User: The target is a Myb/SANT-like domain-containing protein from Solanoideae.

Target sequence: MDLPGPNVHVFMTEEQQYEFLKLLAKVISKDYEFGSTFQEESWSIVTNQMQRMNPHLSVAHLKAKLRIFTSKYWLFSTLLARRGVQWDRRTNSMTYARPGVWISYSLEYPKGYPFRYEGIQPRLFDAMRDVFEAGVAID

Starting nanobody, numbered sequentially: EVQLVESGGGLVQAGGSLRLSCAASGSSVSNYVAGWYRQAPGKQRVVVASIFPTGSTKYSNSVKGRFTISRDNAKNTVYLQMNSLKPEDTAVYYCWLQDPDGKQYWGQGTQVTVSS

Predicted starting complex, target first:
């Protein structure tokens, strides 16, 4: 018997993930400056818009998803910054000049293991960059 | 364990310059979002500048055009070049790093005092 209340897991399609990130980036660029903190009023705006695409989404689901995106973005960005790492954005394929390049990264950041062969979907990565490199604190 | 040591603070006349350094140990600074925060007496700690793993930089409006954040990966050091200093820049300046998991590391702080 399922428990009442919000779903423990709410699936977001890739398109919903992309639209969420784009909406965050738009609100940030319009209403926030570097060093400011994303406000609960803006979360309400974002959540209301996202509920038009998926009515089961709550602010708590979106905040949890953003924490996952944050970790994913910085793990992948760190990998891309290493010498000998190539990302083919057309195929979303990862290649390495030598096996040691990947091995060194994966020992330091085991959570980055999913990036061995594929990166973040390129349009998602671009949207993530607009959010996370804005320098606005979002909890 | 990542450790951060700031240096380069001190007393300077208005219009002068200082360069703050943040030497990191325990990991490469190139893996991190790095930044400088400052805290004036009686005020909250606020961000001054950030440099991202991608190499891009951001500045608060109060310091844009006067301060420059940079990173020297060979020396494992983050810098803040502070030019055209004003009395309102007087604060304790903190080096800050954030790893890919979101864990934050702070230095002990270095005092900058700008006299009029």

All structures and effects on binding discussed here are computed predictions, not measurements.

The first trial is S56→G in the binder's CDR2, where the serine hydrogen-bonds to target E133. What happens?

Model: Predicted binding is much weaker, and the nanobody can no longer be placed reliably. Glycine has no hydroxyl to offer the E133 carboxylate and may also loosen the loop. The starting design remains the baseline.

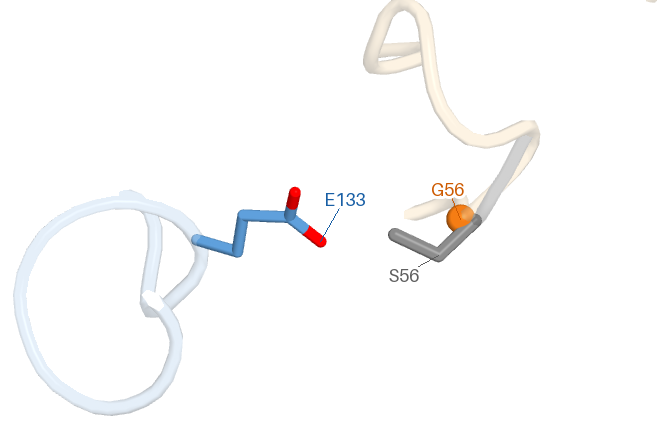
S56→G near target E133, with the variant laid onto the earlier pose, the old side chain in gray, the new residue in orange and the target in blue. Here and below, any dashes link polar atoms that lie close in one sampled model; the description keeps to bonds found in a majority of the models.

User: Next is N31→F/T54→S. In CDR1, N31 lies against target T78 and Y109, hydrogen-bonding to T78 through its backbone and also to E108. In CDR2, T54 hydrogen-bonds to target E133.

Model: The calculation strongly favors this pair, which becomes the baseline. F31 keeps the backbone bond but now rests on target A81 and R82, while S54 still bonds to E133. Binder P100 gains contact with T78, and the bonds from binder positions 27 and 31 to E108 disappear. The ring may suit the methyl of A81 and the hydrocarbon stretch of R82, but this trial cannot divide the credit between the swaps.

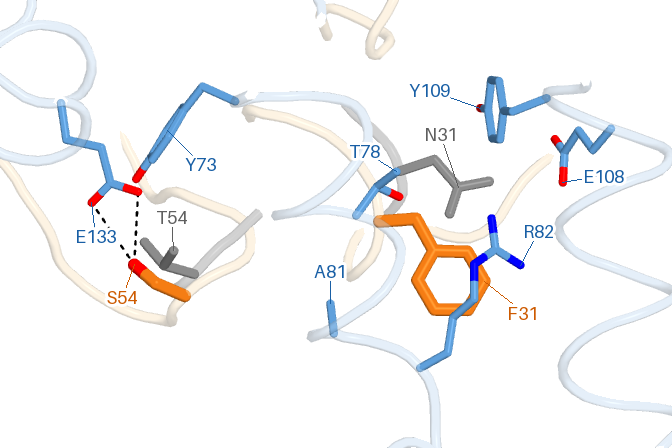
N31→F/T54→S with target Y73, T78, A81, R82, E108, Y109 and E133.

User: What about P100→F? This CDR3 proline nestles among target W74, L75, T78 and Y109.

Model: It is heavily disfavored by the calculation. Of those partners, F100 keeps only W74. Binder F31 trades A81 for Y109, and binder K58 reaches target A134. The larger ring probably cannot settle where the compact proline fits.

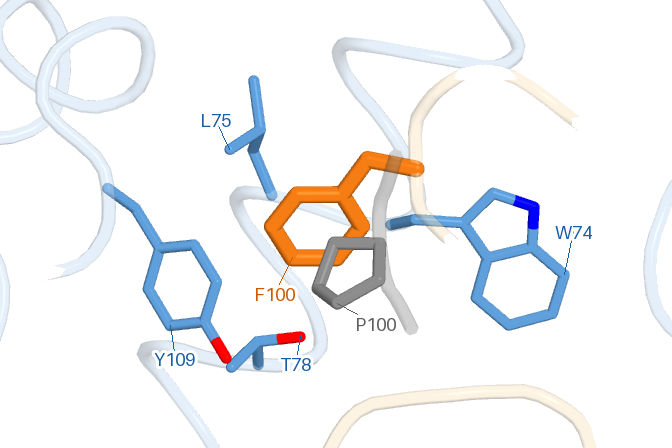
P100→F with target W74, L75, T78 and Y109.

User: And F52→L, in CDR2, where the ring lies against target W74 and E133?

Model: Predicted binding falls sharply, and no dependable pose emerges. Leucine is hydrophobic too, so the likely loss is the broad, flat surface that phenylalanine presents to the tryptophan.

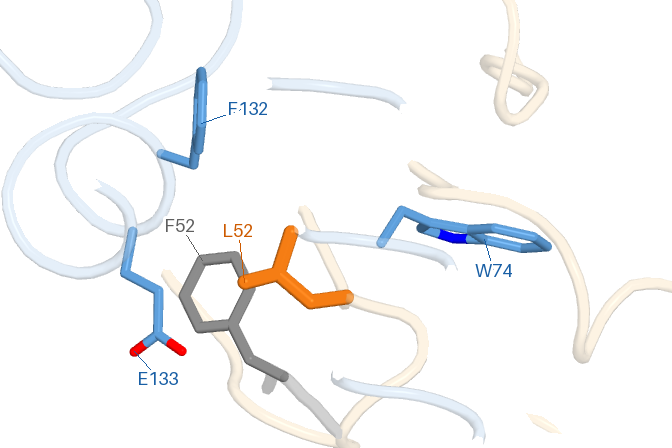
F52→L with target W74, F132 and E133.

User: P100→V puts a different residue in the proline's place among target W74, L75, T78 and Y109. How does it fare?

Model: The calculation disfavors it by a wide margin and leaves the binder's position uncertain. Valine is close to proline in size, so bulk alone cannot explain both swaps here. Proline's ring also restrains the backbone, which may hold CDR3 in shape.

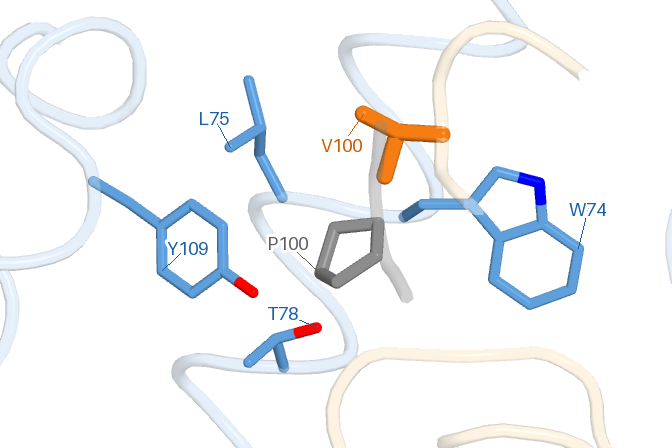
P100→V with target W74, L75, T78 and Y109.

User: Now S50→Y/F52→R. Binder S50 touches target F34, and F52 sits against W74 and E133.

Model: Predicted binding is far weaker, with no trustworthy pose to inspect. Arginine could in principle pair with E133, but it removes the aromatic ring, and tyrosine may crowd F34. Either swap could be responsible.

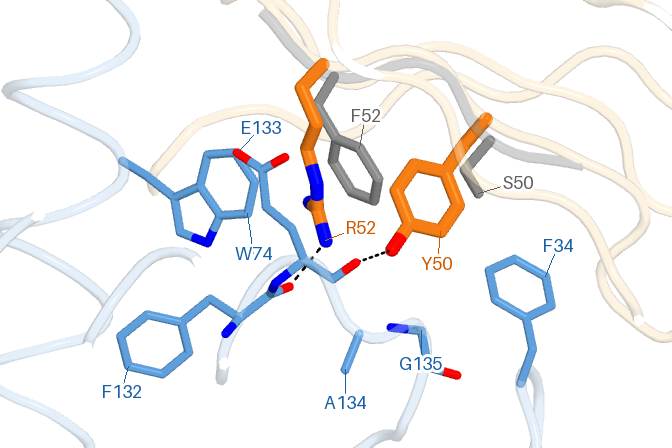
S50→Y/F52→R with target F34, W74, F132, E133, A134 and G135.

User: What does V33→I do? This CDR1 valine contacts target W74.

Model: Predicted binding is stronger, and I33 joins the baseline. Its partner is still W74, so no new contact explains the gain. The extra carbon may simply fill the space beside the tryptophan more snugly.

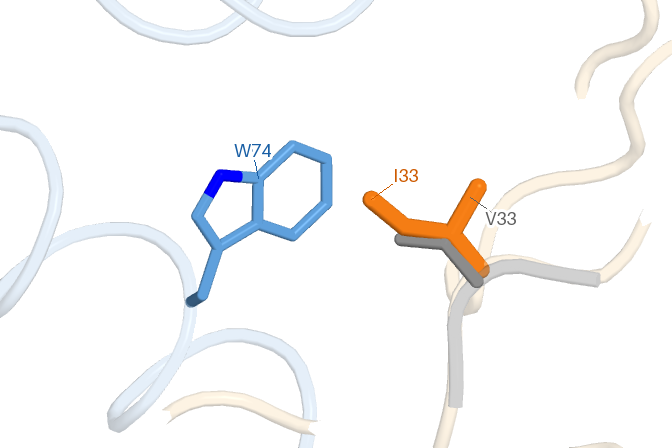
V33→I with target W74.

User: S54→T restores the original residue where the binder's serine hydrogen-bonds to target E133. What is the result?

Model: The swap is disfavored by the calculation, so serine stays. T54 keeps the bond and also presses against E133, but the added methyl may crowd the carboxylate. This suggests that serine contributes to the earlier gain from N31→F/T54→S.

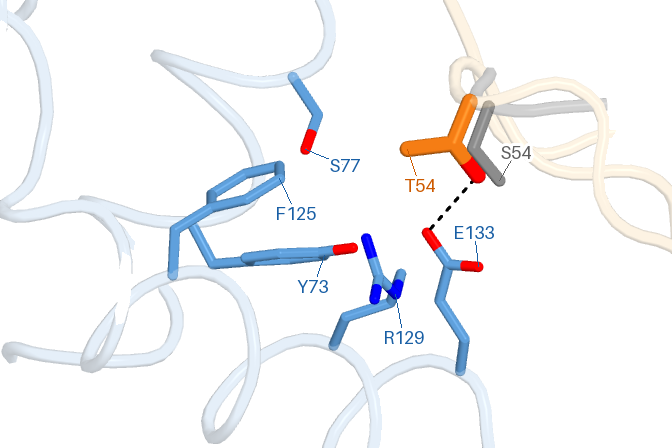
S54→T with target Y73, S77, F125, R129 and E133.

User: Next comes Y32→T/S50→N. Binder Y32 only grazes target E108 and Y109, while S50 touches F34.

Model: Predicted binding drops steeply. The nanobody shifts, with T32 meeting W74, N50 still on F34 and binder V47 reaching target G35. Binder F31 loses its backbone bond to T78 and its hold on A81 and R82. That loss plausibly explains the drop, though neither swap can be singled out as its cause.

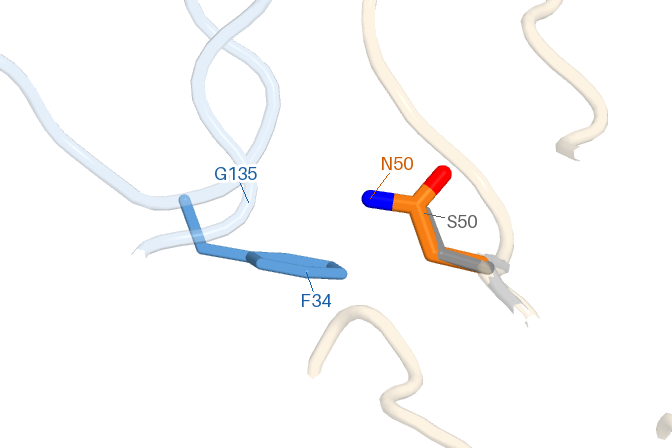
S50→N with target F34 and G135, the old binder laid onto the new pose.

User: How does P100→V do now that the baseline carries I33? The proline's partners are still target W74, L75, T78 and Y109.

Model: It is again strongly disfavored, and the calculation finds no convincing placement. Isoleucine beside W74 apparently cannot make up for the proline's shape and rigidity.

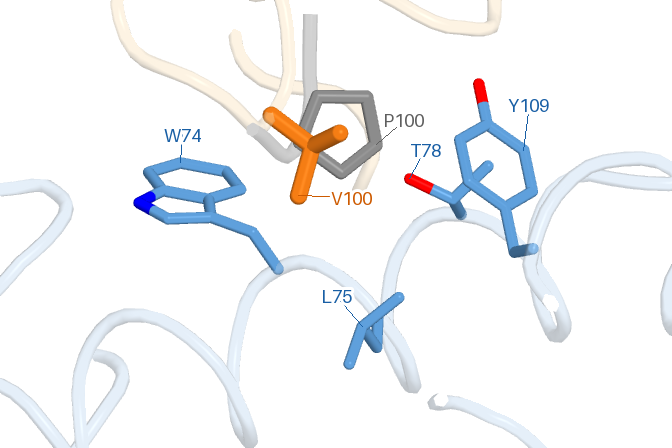
P100→V with target W74, L75, T78 and Y109.

User: What about I33→K, replacing the binder's isoleucine against target W74?

Model: Predicted binding is weaker. K33 still touches W74, while binder F31 adds contact with T78 and binder S60 with F34. Those additions do not explain the decline. A flexible, charged chain probably suits this spot less well than a branched hydrocarbon.

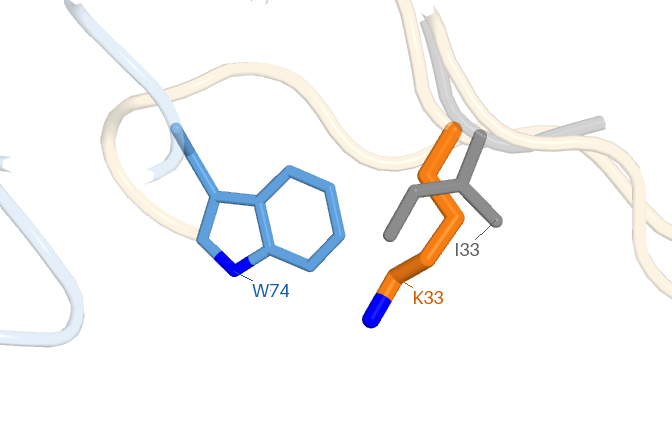
I33→K with target W74.

User: Then I33→G/S54→K. Binder I33 rests on target W74, and S54 hydrogen-bonds to E133.

Model: The calculation weighs heavily against the pair and yields no reliable complex. Glycine strips away the side chain beside W74, and lysine, although opposite in charge to E133, may be too long to replace a short hydroxyl. Their separate effects are unknown.

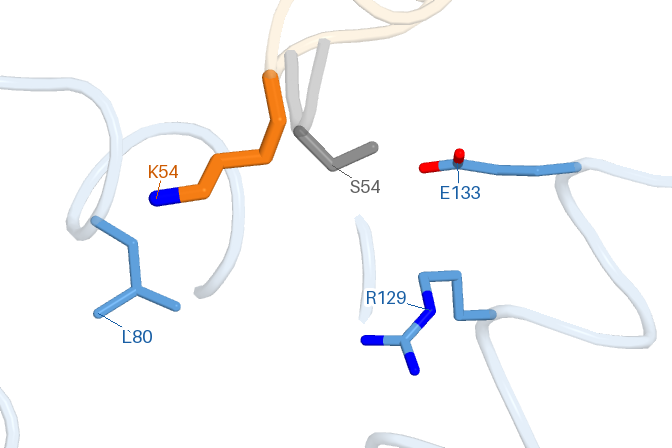
S54→K with target L80, R129 and E133.

User: And F31→Y/S54→Y? Binder F31 lies on target A81 and R82 with a backbone bond to T78, and S54 bonds to E133.

Model: Much weaker binding is predicted. Y31 keeps the backbone bond and R82 but exchanges A81 for contact with T78. Y54 meets target L80 and makes no bond to E133. Losing that bond is a plausible cause, but the new hydroxyl at position 31 may also matter.

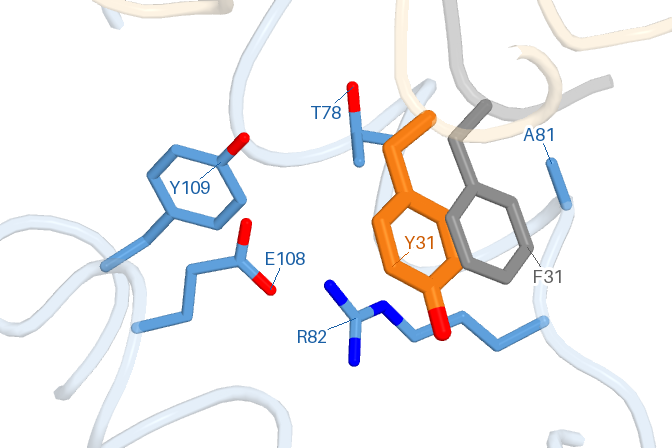
F31→Y with target T78, A81, R82, E108 and Y109.

User: What does P100→F do with I33 present, taking the proline away from target W74, L75, T78 and Y109?

Model: It too is strongly disfavored by the calculation. F100 again holds only W74. Binder F31 touches T78 but loses its backbone bond there and its contact with A81. Binder K58 gains A134, while framework N61 loses a hydrogen bond to target E33. The misfit seems to spread well beyond CDR3.

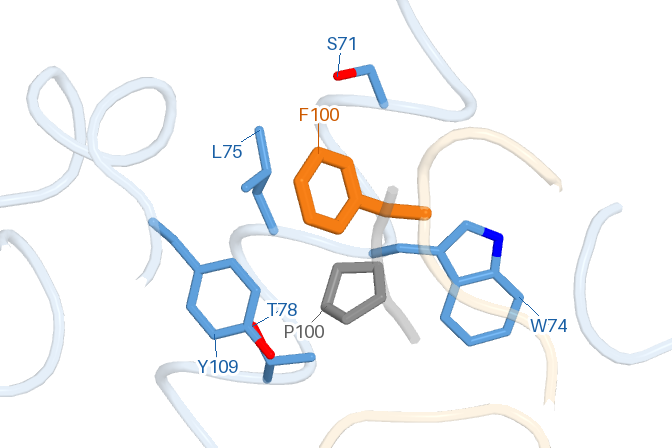
P100→F with target S71, W74, L75, T78 and Y109.

User: Next is D101→I in CDR3. The aspartate forms a salt bridge with target K111 in the starting design, but in the baseline it just brushes Y109.

Model: The calculation favors this swap, and it enters the baseline. I101 makes only glancing contact with target L75 and Y109, and binder P53 loses contact with W74, so the contacts offer little explanation. With the salt bridge already gone, a nonpolar residue may suit these neighbors better than an unpaired charge.

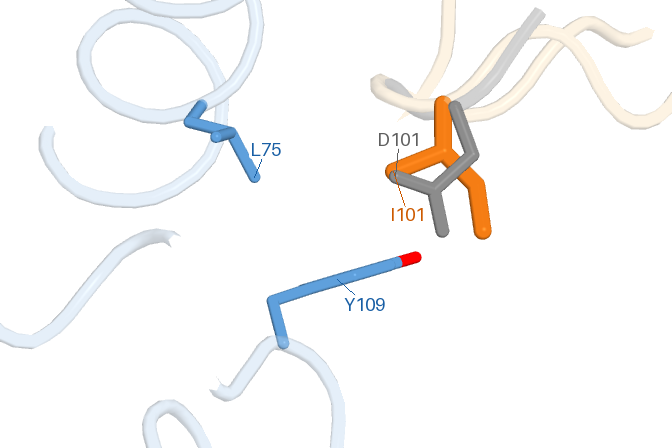
D101→I with target L75 and Y109.

User: How does F52→L fare on this baseline, where the ring still contacts target W74 and E133?

Model: Predicted binding is once more far weaker, and the pose is unresolved. The swaps adopted elsewhere do not appear to relieve the need for phenylalanine.

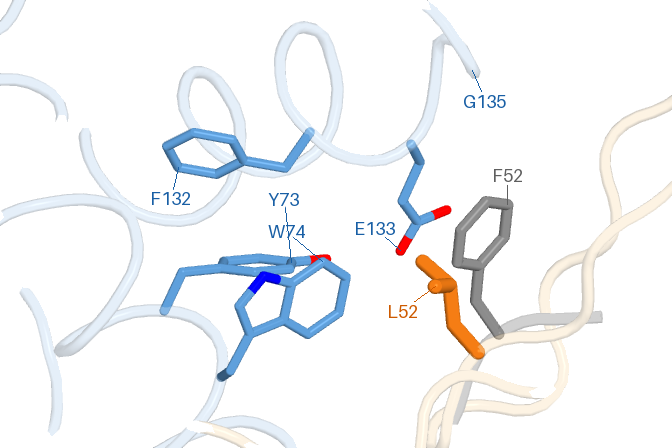
F52→L with target Y73, W74, F132, E133 and G135.

User: And F52→H, which sets a different ring beside target W74 and E133?

Model: The calculation disfavors it sharply and cannot position the binder with confidence. Histidine is aromatic but smaller and more polar. Taken with leucine, this suggests that the site needs a side chain that is broad, flat and nonpolar all at once.

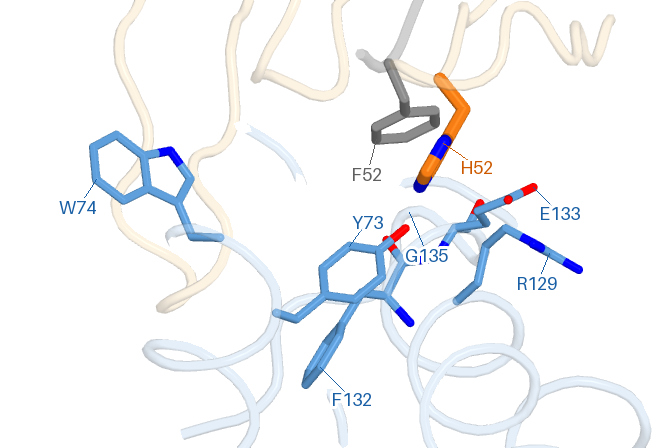
F52→H with target Y73, W74, R129, F132, E133 and G135.

User: Which design comes out best overall?

Model: The one carrying N31→F/V33→I/T54→S/D101→I. Its predicted binding is much stronger than that of the starting nanobody, and its interface is modelled with confidence.

Its sequence is: EVQLVESGGGLVQAGGSLRLSCAASGSSVSFYIAGWYRQAPGKQRVVVASIFPSGSTKYSNSVKGRFTISRDNAKNTVYLQMNSLKPEDTAVYYCWLQDPIGKQYWGQGTQVTVSS

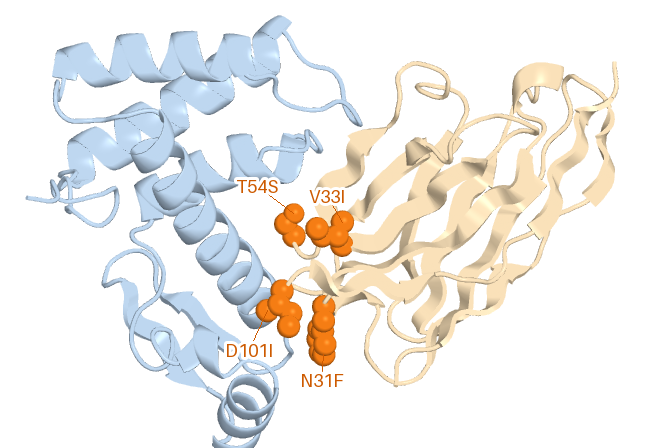
The whole final complex, with the target in pale blue, the binder in pale orange and the side chains that differ from the start as orange spheres.

User: What does this target want from a binder?

Model: The predictions favor close, nonpolar packing around the target's helical W74, supplied by binder I33, F52 and P100. Isoleucine is preferred to valine or lysine at 33. Phenylalanine at 52 and proline at 100 outperform every replacement tried, with the proline also covering target L75, T78 and Y109.

At target E133, the calculation favors small hydrogen-bond donors, serines at binder positions 54 and 56. The best design also sets F31 against target A81 and R82 with its backbone bonded to T78, although that swap is never tested alone. At the binder's edge, isoleucine is preferred to an unpaired aspartate at 101. Binder V47, S50 and K58 cover target F34 and N61 bonds to target E33, but their individual importance is untested.

The predictions argue against removing the hydroxyl at 56, enlarging residue 54, placing a charge at 33, or replacing F52 or P100. Larger residues at 50 also warrant caution, though they appear only in paired swaps.